The target is the sex-regulated protein janus-B from Strongyloidea nematodes, or possibly one domain of it. The binder is a 63-residue minibinder with three helices.

Target sequence: MKCFIMSLFRVCSRSAFNTASKFARFSSRPFLVNKAWSHTMPLADVPDVDIDPSGTFKYILIKCTDNSTKEEKHIVRGYYKCHFHADVLKVAREAVGSAFKLKCVGGGRIKHDNAAKDILVYGYSQGYGQADHSISVEILKKRYPDYHITFSNEGY

Starting binder: PAPPANLSPGEYDEYLKEEAKRFVRAGDREGMYRYIRRYDGYPREEARRLYESYKRELAEEAQ

Predicted complex (target, then binder):
Amino acid sequence: MKCFIMSLFRVCSRSAFNTASKFARFSSRPFLVNKAWSHTMPLADVPDVDIDPSGTFKYILIKCTDNSTKEEKHIVRGYYKCHFHADVLKVAREAVGSAFKLKCVGGGRIKHDNAAKDILVYGYSQGYGQADHSISVEILKKRYPDYHITFSNEGY
Amino acid sequence: PAPPANLSPGEYDEYLKEEAKRFVRAGDREGMYRYIRRYDGYPREEARRLYESYKRELAEEAQ
Repeated sequence: MKCFIMSLFRVCSRSAFNTASKFARFSSRPFLVNKAWSHTMPLADVPDVDIDPSGTFKYILIKCTDNSTKEEKHIVRGYYKCHFHADVLKVAREAVGSAFKLKCVGGGRIKHDNAAKDILVYGYSQGYGQADHSISVEILKKRYPDYHITFSNEGY
Repeated sequence: PAPPANLSPGEYDEYLKEEAKRFVRAGDREGMYRYIRRYDGYPREEARRLYESYKRELAEEAQ
């Protein structure tokens, strides 16, 4: 409940009837009590895969580093509405928050047919370079163990 | 206007995005297709989707 309570308190303080005691009281306590909890999402809880369920879309392979522990893992992100690989990175940063450093280590495209349980990973990013698609496929296979998942270093 | 040399990957994509929007504001569909194909390797169908998406976005911003 701490995350909700902190969020609620900040919203209540922002109701801004301009009493300094309300604002000062709210802002002075949460970080002392919540010091160990301001970093409440461990790296393991960052989803390894977040991709749209159907379509052909740009994807990136990301090295996700926990800023506090320095632990890291690779994660896969891809969204049909994103026209550029940098847009995918922007969405990913907003979703995982500032507790993690996200570095794009290459990109490509994913063709995802959720109904047929088929994923193809291929292509590259002009700006970020080609992802190591074999890494991406191993991650995807763990998330979709009943899928046919392949990659090609060809295409865009 | 080619993207500048030595842009970071994110800066490269942002540069292409702004250039694509410039073509859309000018109503220059075929110019945008040639530009994006040359500098991002966009298939024509994906370039068409990009153009229509930015046209909608810019129209909404102008209201």

The site on the target includes a loop carrying Tyr80, His83 and Phe84, followed by helical His85, Ala86 and Asp87. Nearby lie a loop running from Tyr124 to Tyr128, the terminal Tyr156, and the positively charged strand residues Lys58 and Arg109.

Every structure and binding outcome here is computed, not measured. Each trial mutates the parent sequence, meaning the best design so far, and is judged against it.

Q: Binder Gly10 grazes target Ala86 and Tyr128, while binder Arg49 rests against target Tyr80. Do G10F and R49T compromise binding?

A: Yes, predicted binding is compromised, so the parent sequence stays. Phe10 makes little more contact than glycine, Thr49 only brushes target Tyr80 and His83, and binder Asp13 loses its hydrogen bond to the target's His85 backbone. Threonine may be too short to lie along Tyr80.

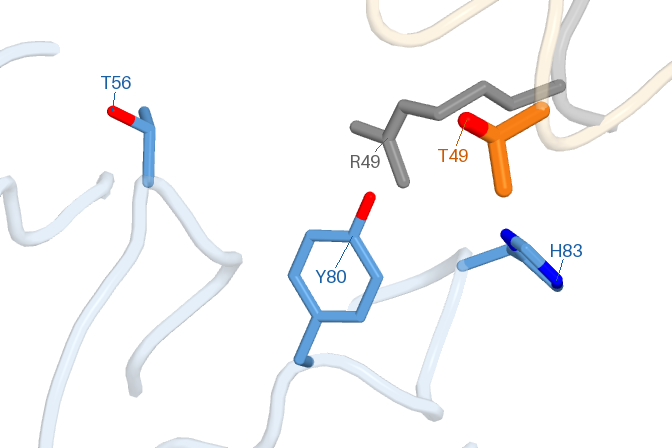
R49T near target Thr56, Tyr80 and His83, with the old side chain gray, the new one orange and target residues blue. Throughout, dashed lines are the polar contacts of just the one model drawn; a bond that most other predictions lack is treated as absent in the text.

Q: Binder Asp13 touches target Phe84 and Ala86 and hydrogen-bonds to the backbone of His85 and Ala86. Binder Gly41 grazes target Tyr156, and Glu61 has no steady partner. With D13Y, G41H and E61A, would binding get stronger?

A: Yes, it is predicted to get much stronger, and this becomes the parent sequence. Tyr13, in helix 1, nestles against target Phe84, His85, Ala86, Gly127 and Tyr128, hydrogen-bonding to Ser125 and the backbone of Gln126 and Gly127. His41, in the loop after helix 2, hydrogen-bonds to target Tyr124 and Gln126 and leans on Tyr124 and Tyr156. Both rings probably fill vacant space, though their contributions cannot be separated.

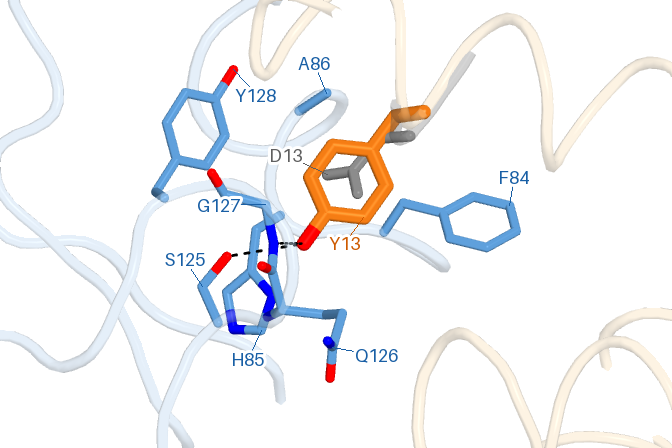
D13Y among target Phe84, Ala86, Ser125 and Tyr128.

Q: Binder Tyr12 lies against target Gln126 and Gly127, while Tyr13 spans target Phe84 and the Ser125 loop. Would the variant with Y12H and Y13I be a stronger or a weaker candidate?

A: Far weaker, the prediction suggests, and the binder cannot be placed reliably. Isoleucine lacks tyrosine's reach and hydroxyl, a plausible cause, although His12 may contribute.

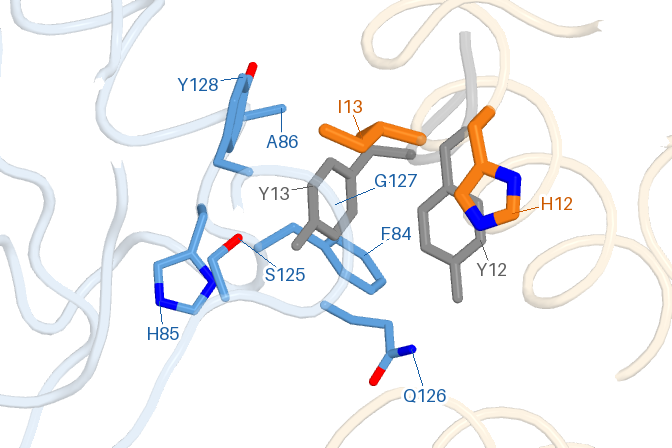
Y13I and Y12H, overlaid on the parent's pose, near target Phe84, Gln126 and Gly127.

Q: Binder Tyr13 hydrogen-bonds to the target's Ser125 loop, and Leu50, in helix 3, covers target His83 and Phe84. What would you expect from Y13H and L50I?

A: Expect much weaker binding. His13 keeps most of the packing but none of the hydrogen bonds. Ile50 touches only His83, and binder Ile36 and Asp40 also lose contact with Phe84. The likely costs are a ring too short to bond across the site and a less covered Phe84.

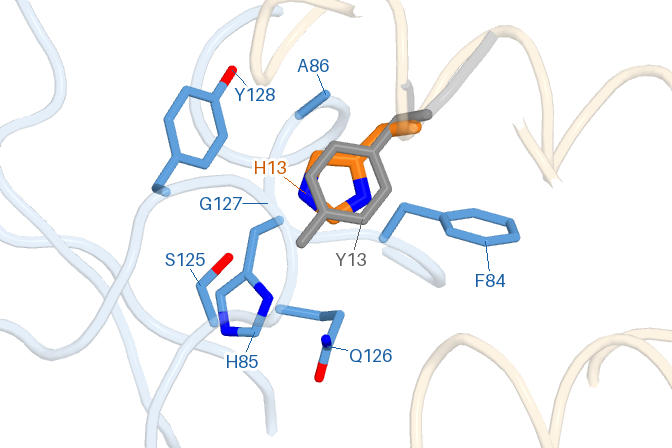
Y13H beside target Phe84, Ala86, Ser125 and Tyr128.

Q: Binder Pro9 and Tyr13 both meet target Gly127 and Tyr128, and His41 sits against target Tyr124 and Tyr156. Do P9L, Y13W and H41W compromise binding?

A: Yes, severely in the prediction, which yields no trustworthy complex. The tryptophans may be too bulky to reproduce the hydrogen bonds of the rings they replace, but no single mutation can be blamed.

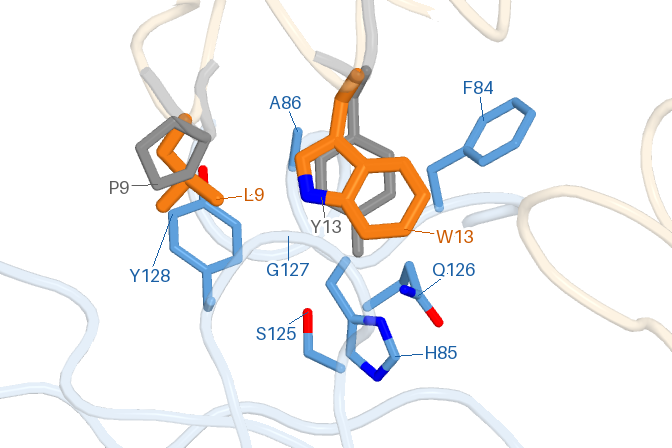
Y13W and P9L, overlaid on the parent's pose, near target Phe84, Gly127 and Tyr128.

Q: Binder Tyr13 bonds to target Ser125, Tyr39 skims target Gln126, and Glu46 forms a salt bridge with target Arg109. If the binder carried Y13H, Y39D and E46N, would binding get stronger?

A: No, it is predicted to weaken sharply, with no dependable bound arrangement. Histidine at position 13 again accompanies a large loss, which points toward the missing tyrosine without clearing the other mutations.

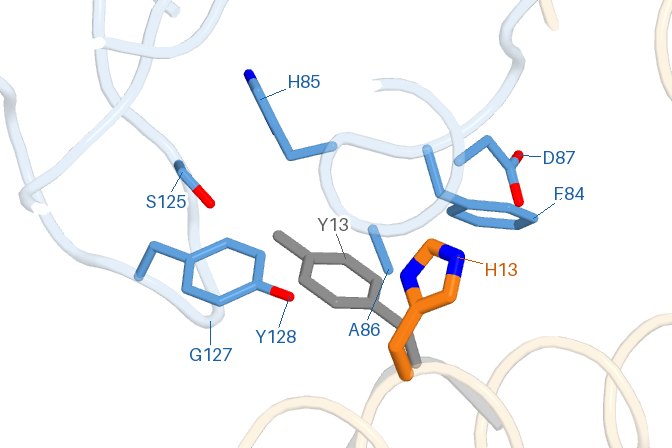
Y13H, overlaid on the parent's pose, near target Phe84, Asp87 and Ser125.

Q: Binder Pro43, in the loop, touches target Tyr156, and Glu46 pairs with target Arg109. Would P43G with E46H make a stronger or a weaker candidate?

A: Neither; predicted binding seems equivalent, and the parent sequence stays. Gly43 has no lasting contact, and His46 only brushes target Thr56 and Arg109. Binder Tyr42 now leans on target His83, and Arg49 bonds to the target's Tyr80 backbone. Either these gains compensate or the lost contacts matter little.

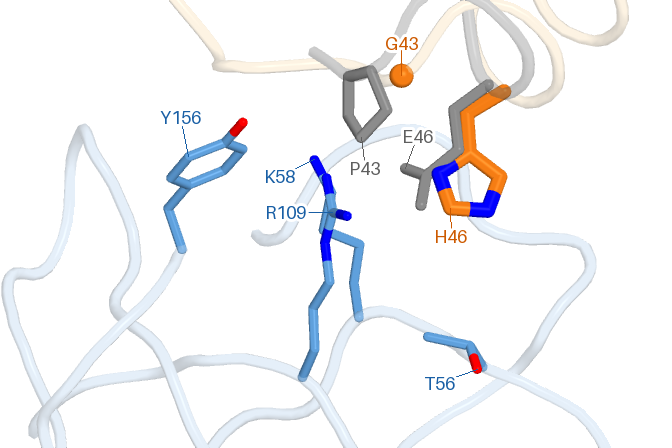
E46H and P43G with target Thr56, Lys58, Arg109 and Tyr156.

Q: Binder His41 hydrogen-bonds to target Tyr124 and Gln126, while Leu50 rests on target His83 and Phe84. What would you expect from H41Y and L50N?

A: Expect weaker binding, likely. Tyr41 touches and bonds to target Tyr156, giving up histidine's hydrogen bonds. Asn50 bonds to His83 but leaves Phe84. These new polar contacts apparently cannot repay the lost bonds and nonpolar cover.

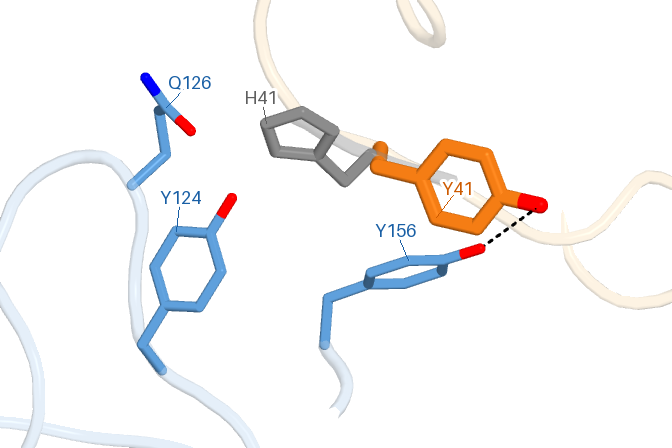
H41Y with target Tyr124, Gln126 and Tyr156.

Q: Binder Tyr12 contacts target Gln126 and Gly127, and Arg49 contacts target Tyr80. Binder Tyr42 lies against target Lys58 and Phe84 and bonds to the His83 backbone. Do Y12R, Y42R and R49L compromise binding?

A: Yes, predicted binding falls steeply, and the binder's position becomes uncertain. One possible reason is that Arg42 brings positive charge close to target Lys58 and Arg109.

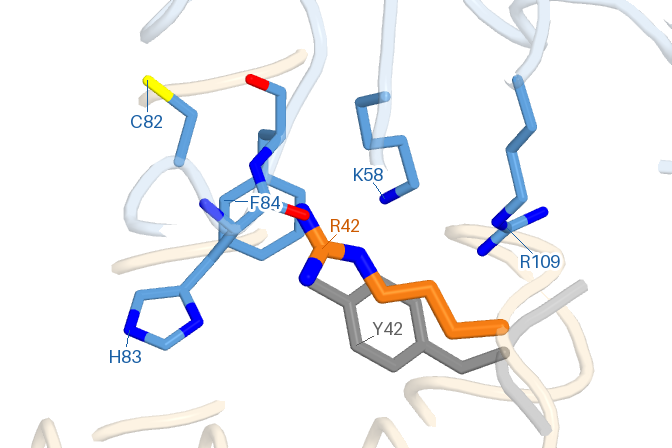
Y42R, overlaid on the parent's pose, near target Lys58, His83, Phe84 and Arg109.

Q: Binder Tyr39 grazes target Gln126, Glu46 pairs with target Arg109, and Leu50 covers target His83 and Phe84. Would Y39F, E46D and L50F strengthen binding?

A: No, modelled binding weakens instead. Phe39 and Phe50 keep their predecessors' partners, and Asp46 bridges to both target Lys58 and Arg109. However, binder Ser53 loses His83 and binder Asp40 loses Phe84, so the larger ring at position 50 may be crowding its neighbours.

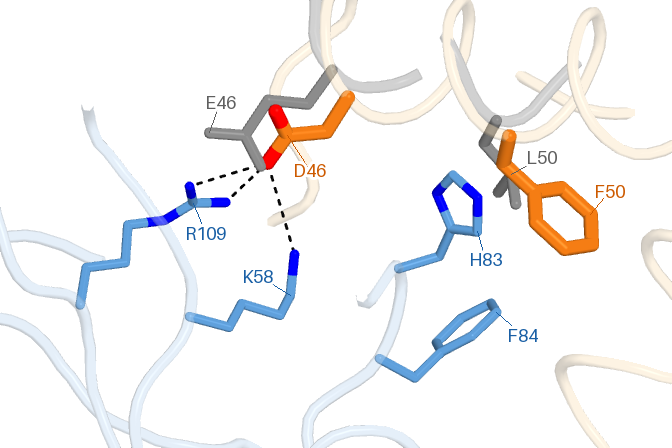
L50F and E46D with target Lys58, His83, Phe84 and Arg109.

Q: Binder Tyr13 sits between target Phe84 and Tyr128, Pro43 meets target Tyr156, and Glu46 pairs with target Arg109. Is a variant with Y13K, P43I and E46R a stronger or a weaker candidate?

A: Much weaker, according to the prediction, and no convincing complex emerges. Lysine cannot supply tyrosine's flat ring, and Arg46 would face a like charge; either could explain the loss.

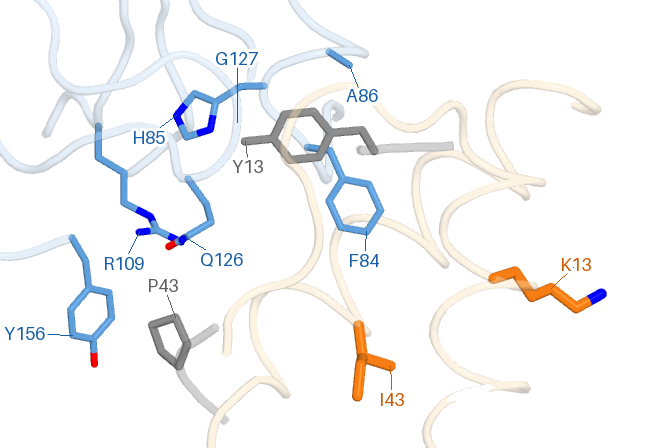
Y13K and P43I, overlaid on the parent's pose, near target Phe84, Arg109 and Tyr156.

Q: Binder Tyr33, in helix 2, has no steady target contact, while Tyr42 touches target Lys58 and Phe84 and bonds to the His83 backbone. What would you expect from Y33I and Y42Q?

A: Expect stronger binding, probably; both mutations join the parent sequence. Gln42 gives up Phe84 but keeps the other contacts, and Ile33 stays off the interface. Target Lys58 switches its salt bridge from binder Asp40 to Glu46. A slim, neutral side chain may suit this charged patch, though the contacts do not clearly explain the gain.

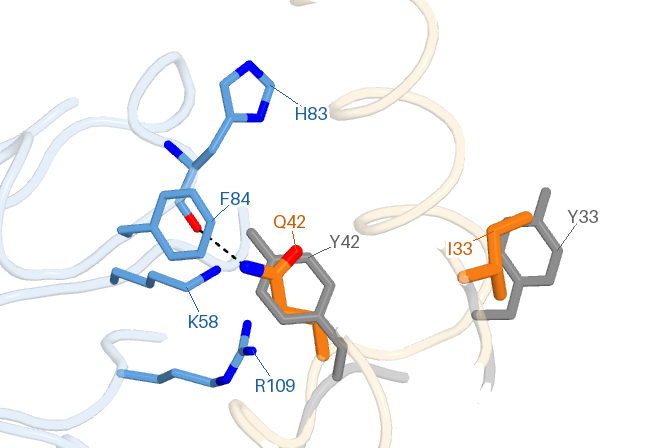
Y42Q and Y33I, shown with target Lys58, His83, Phe84 and Arg109.

Q: Binder Tyr12 touches target Gln126, Glu46 now bridges target Lys58 and Arg109, and Leu50 covers target His83 and Phe84. Do Y12A, E46K and L50F compromise binding?

A: Yes, the predicted loss is large, leaving no reliable placement. Lys46 would probably repel glutamate's former partners, and the lost ring at position 12 or added bulk at 50 could compound that.

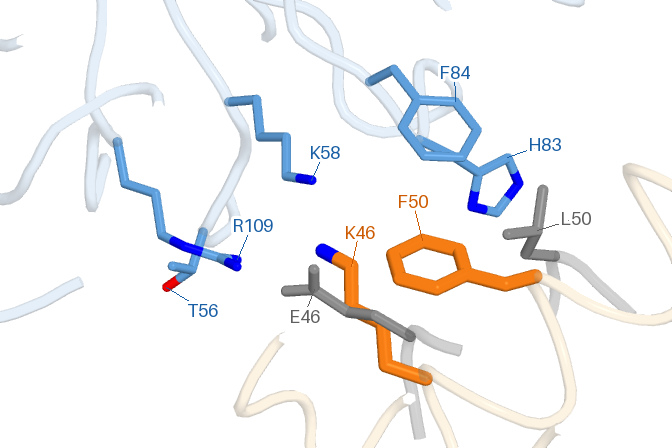
E46K and L50F with target Lys58, His83, Phe84 and Arg109.

Q: Binder Tyr13 reaches the target's Ser125 loop, and Ser53 both touches and hydrogen-bonds to target His83. If the binder carried Y13N and S53Q, would binding get stronger?

A: No, it is predicted to weaken greatly. Asn13 contacts target Phe84 and Ala86, bonding to the latter's backbone much as the original aspartate does, but misses the Ser125 loop. Gln53 keeps only the hydrogen bond to His83. Lost reach at position 13 seems the likelier cause.

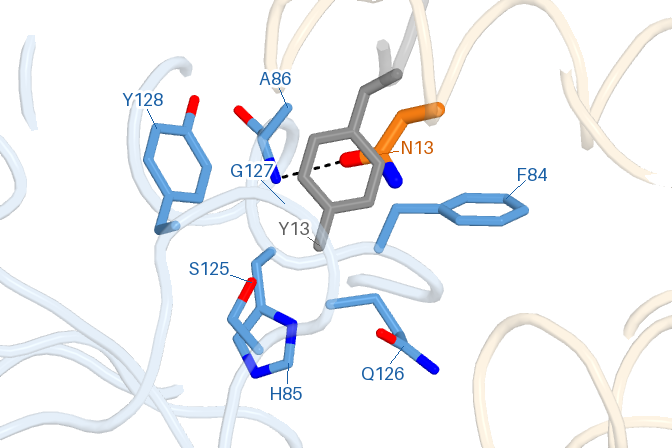
Y13N among target Phe84, Ala86, Ser125 and Gly127.

Q: Binder Lys17, in helix 1, lies along target Phe84 and pairs with Asp87. Binder His41 bonds to target Gln126 and touches Tyr156. Would K17D with H41V make a stronger or a weaker candidate?

A: Weaker, it seems from the prediction. Asp17 loses the salt bridge and hardly reaches Phe84, while Val41 keeps Tyr156 but has no side-chain hydrogen bond. Both lost polar contacts may matter, and an acid is a poor match for Asp87.

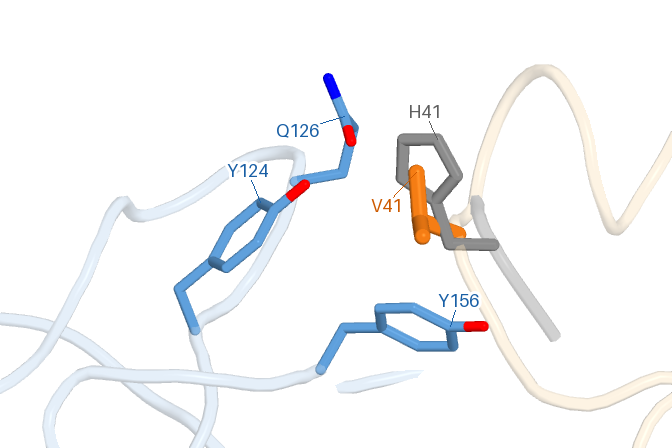
H41V with target Tyr124, Gln126 and Tyr156.

Q: Binder Lys17 pairs with target Asp87, and binder Glu46 with target Lys58 and Arg109. What would you expect from K17E and E46I?

A: Expect far weaker binding, with no credible docking to inspect. Neither new residue can keep those salt bridges. Since Glu46 is replaced without cost in an earlier trial, repulsion between Glu17 and Asp87 may be an important part of this loss.

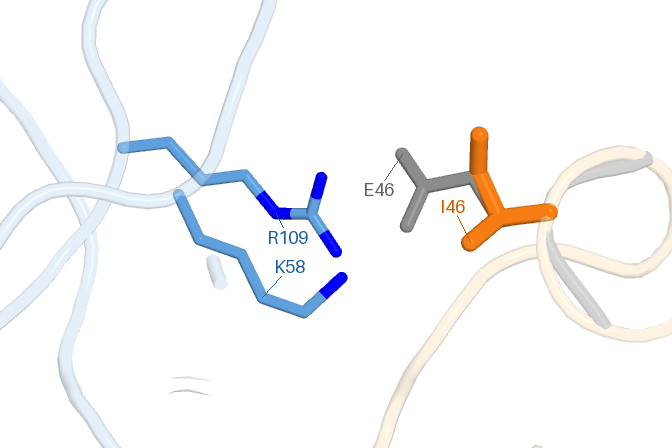
E46I, overlaid on the parent's pose, near target Lys58 and Arg109.

Q: Binder Pro9 rests on target Gly127 and Tyr128, while Arg38, in helix 2, has no lasting target contact. Do P9L and R38E compromise binding?

A: They don't; they strengthen predicted binding, and both are kept. Leu9 has proline's partners, and Glu38 stays off the interface. Binder Gln42 gains a hydrogen bond to target Lys58, while His41 and Pro43 settle against target Gln126 and Arg109 respectively, though binder Tyr12 and Tyr13 shed some contacts. Leucine may fit better, or the added negative charge may suit the basic patch; the contacts do not decide.

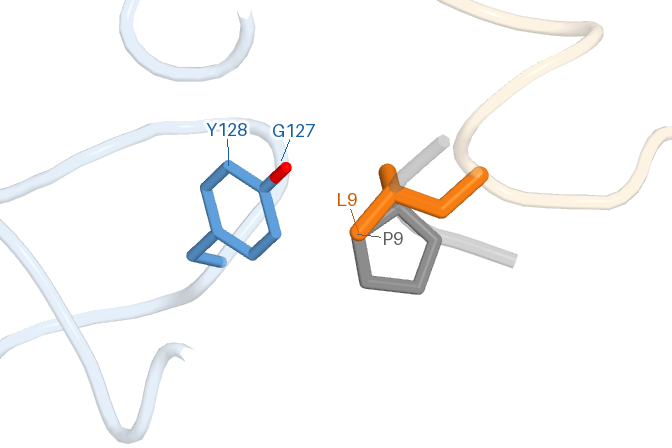
P9L beside target Gly127 and Tyr128.

The best design overall carries P9L, D13Y, Y33I, R38E, G41H, Y42Q and E61A. Its interface is modelled with confidence, and its predicted binding is far better than that of the start.

Final binder: PAPPANLSLGEYYEYLKEEAKRFVRAGDREGMIRYIREYDHQPREEARRLYESYKRELAEAAQ

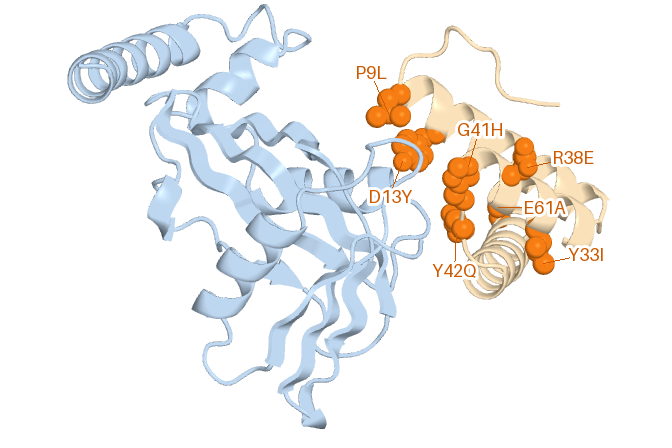
The whole final complex, with the target pale blue, the binder pale orange and side chains that differ from the start as orange spheres.

Above all, the predictions favor a tyrosine at binder position 13, with its ring against target Phe84, Ala86, Gly127 and Tyr128 and a hydrogen bond to Ser125. Every variant replacing it, with isoleucine, histidine, tryptophan, lysine or asparagine, fares far worse, although each carries other mutations too. At binder position 41 they favor histidine, which can hydrogen-bond to target Tyr124 or Gln126 while touching Tyr156; variants with tyrosine, tryptophan or valine all fall behind.

Around target Phe84, the favored design provides nonpolar cover from binder Leu16, Ile36, Leu50 and the stem of Lys17, whose charged tip meets target Asp87. Leucine appears to suit position 50 better than isoleucine, asparagine or phenylalanine. Also in helix 3, small, polar Ser53 bonds to target His83 and long Arg49 reaches target Tyr80. Across the site, binder Leu9 rests on target Gly127 and Tyr128.

Facing target Lys58 and Arg109, the predictions favor neutral, polar Gln42 and acidic Glu46 on the binder, though salt bridges from position 46 seem neither essential nor sufficient. They argue against positive charge at binder positions 42 and 46, negative charge at 17, and any side chain at 13 that cannot reach and hydrogen-bond to the target's Ser125 loop.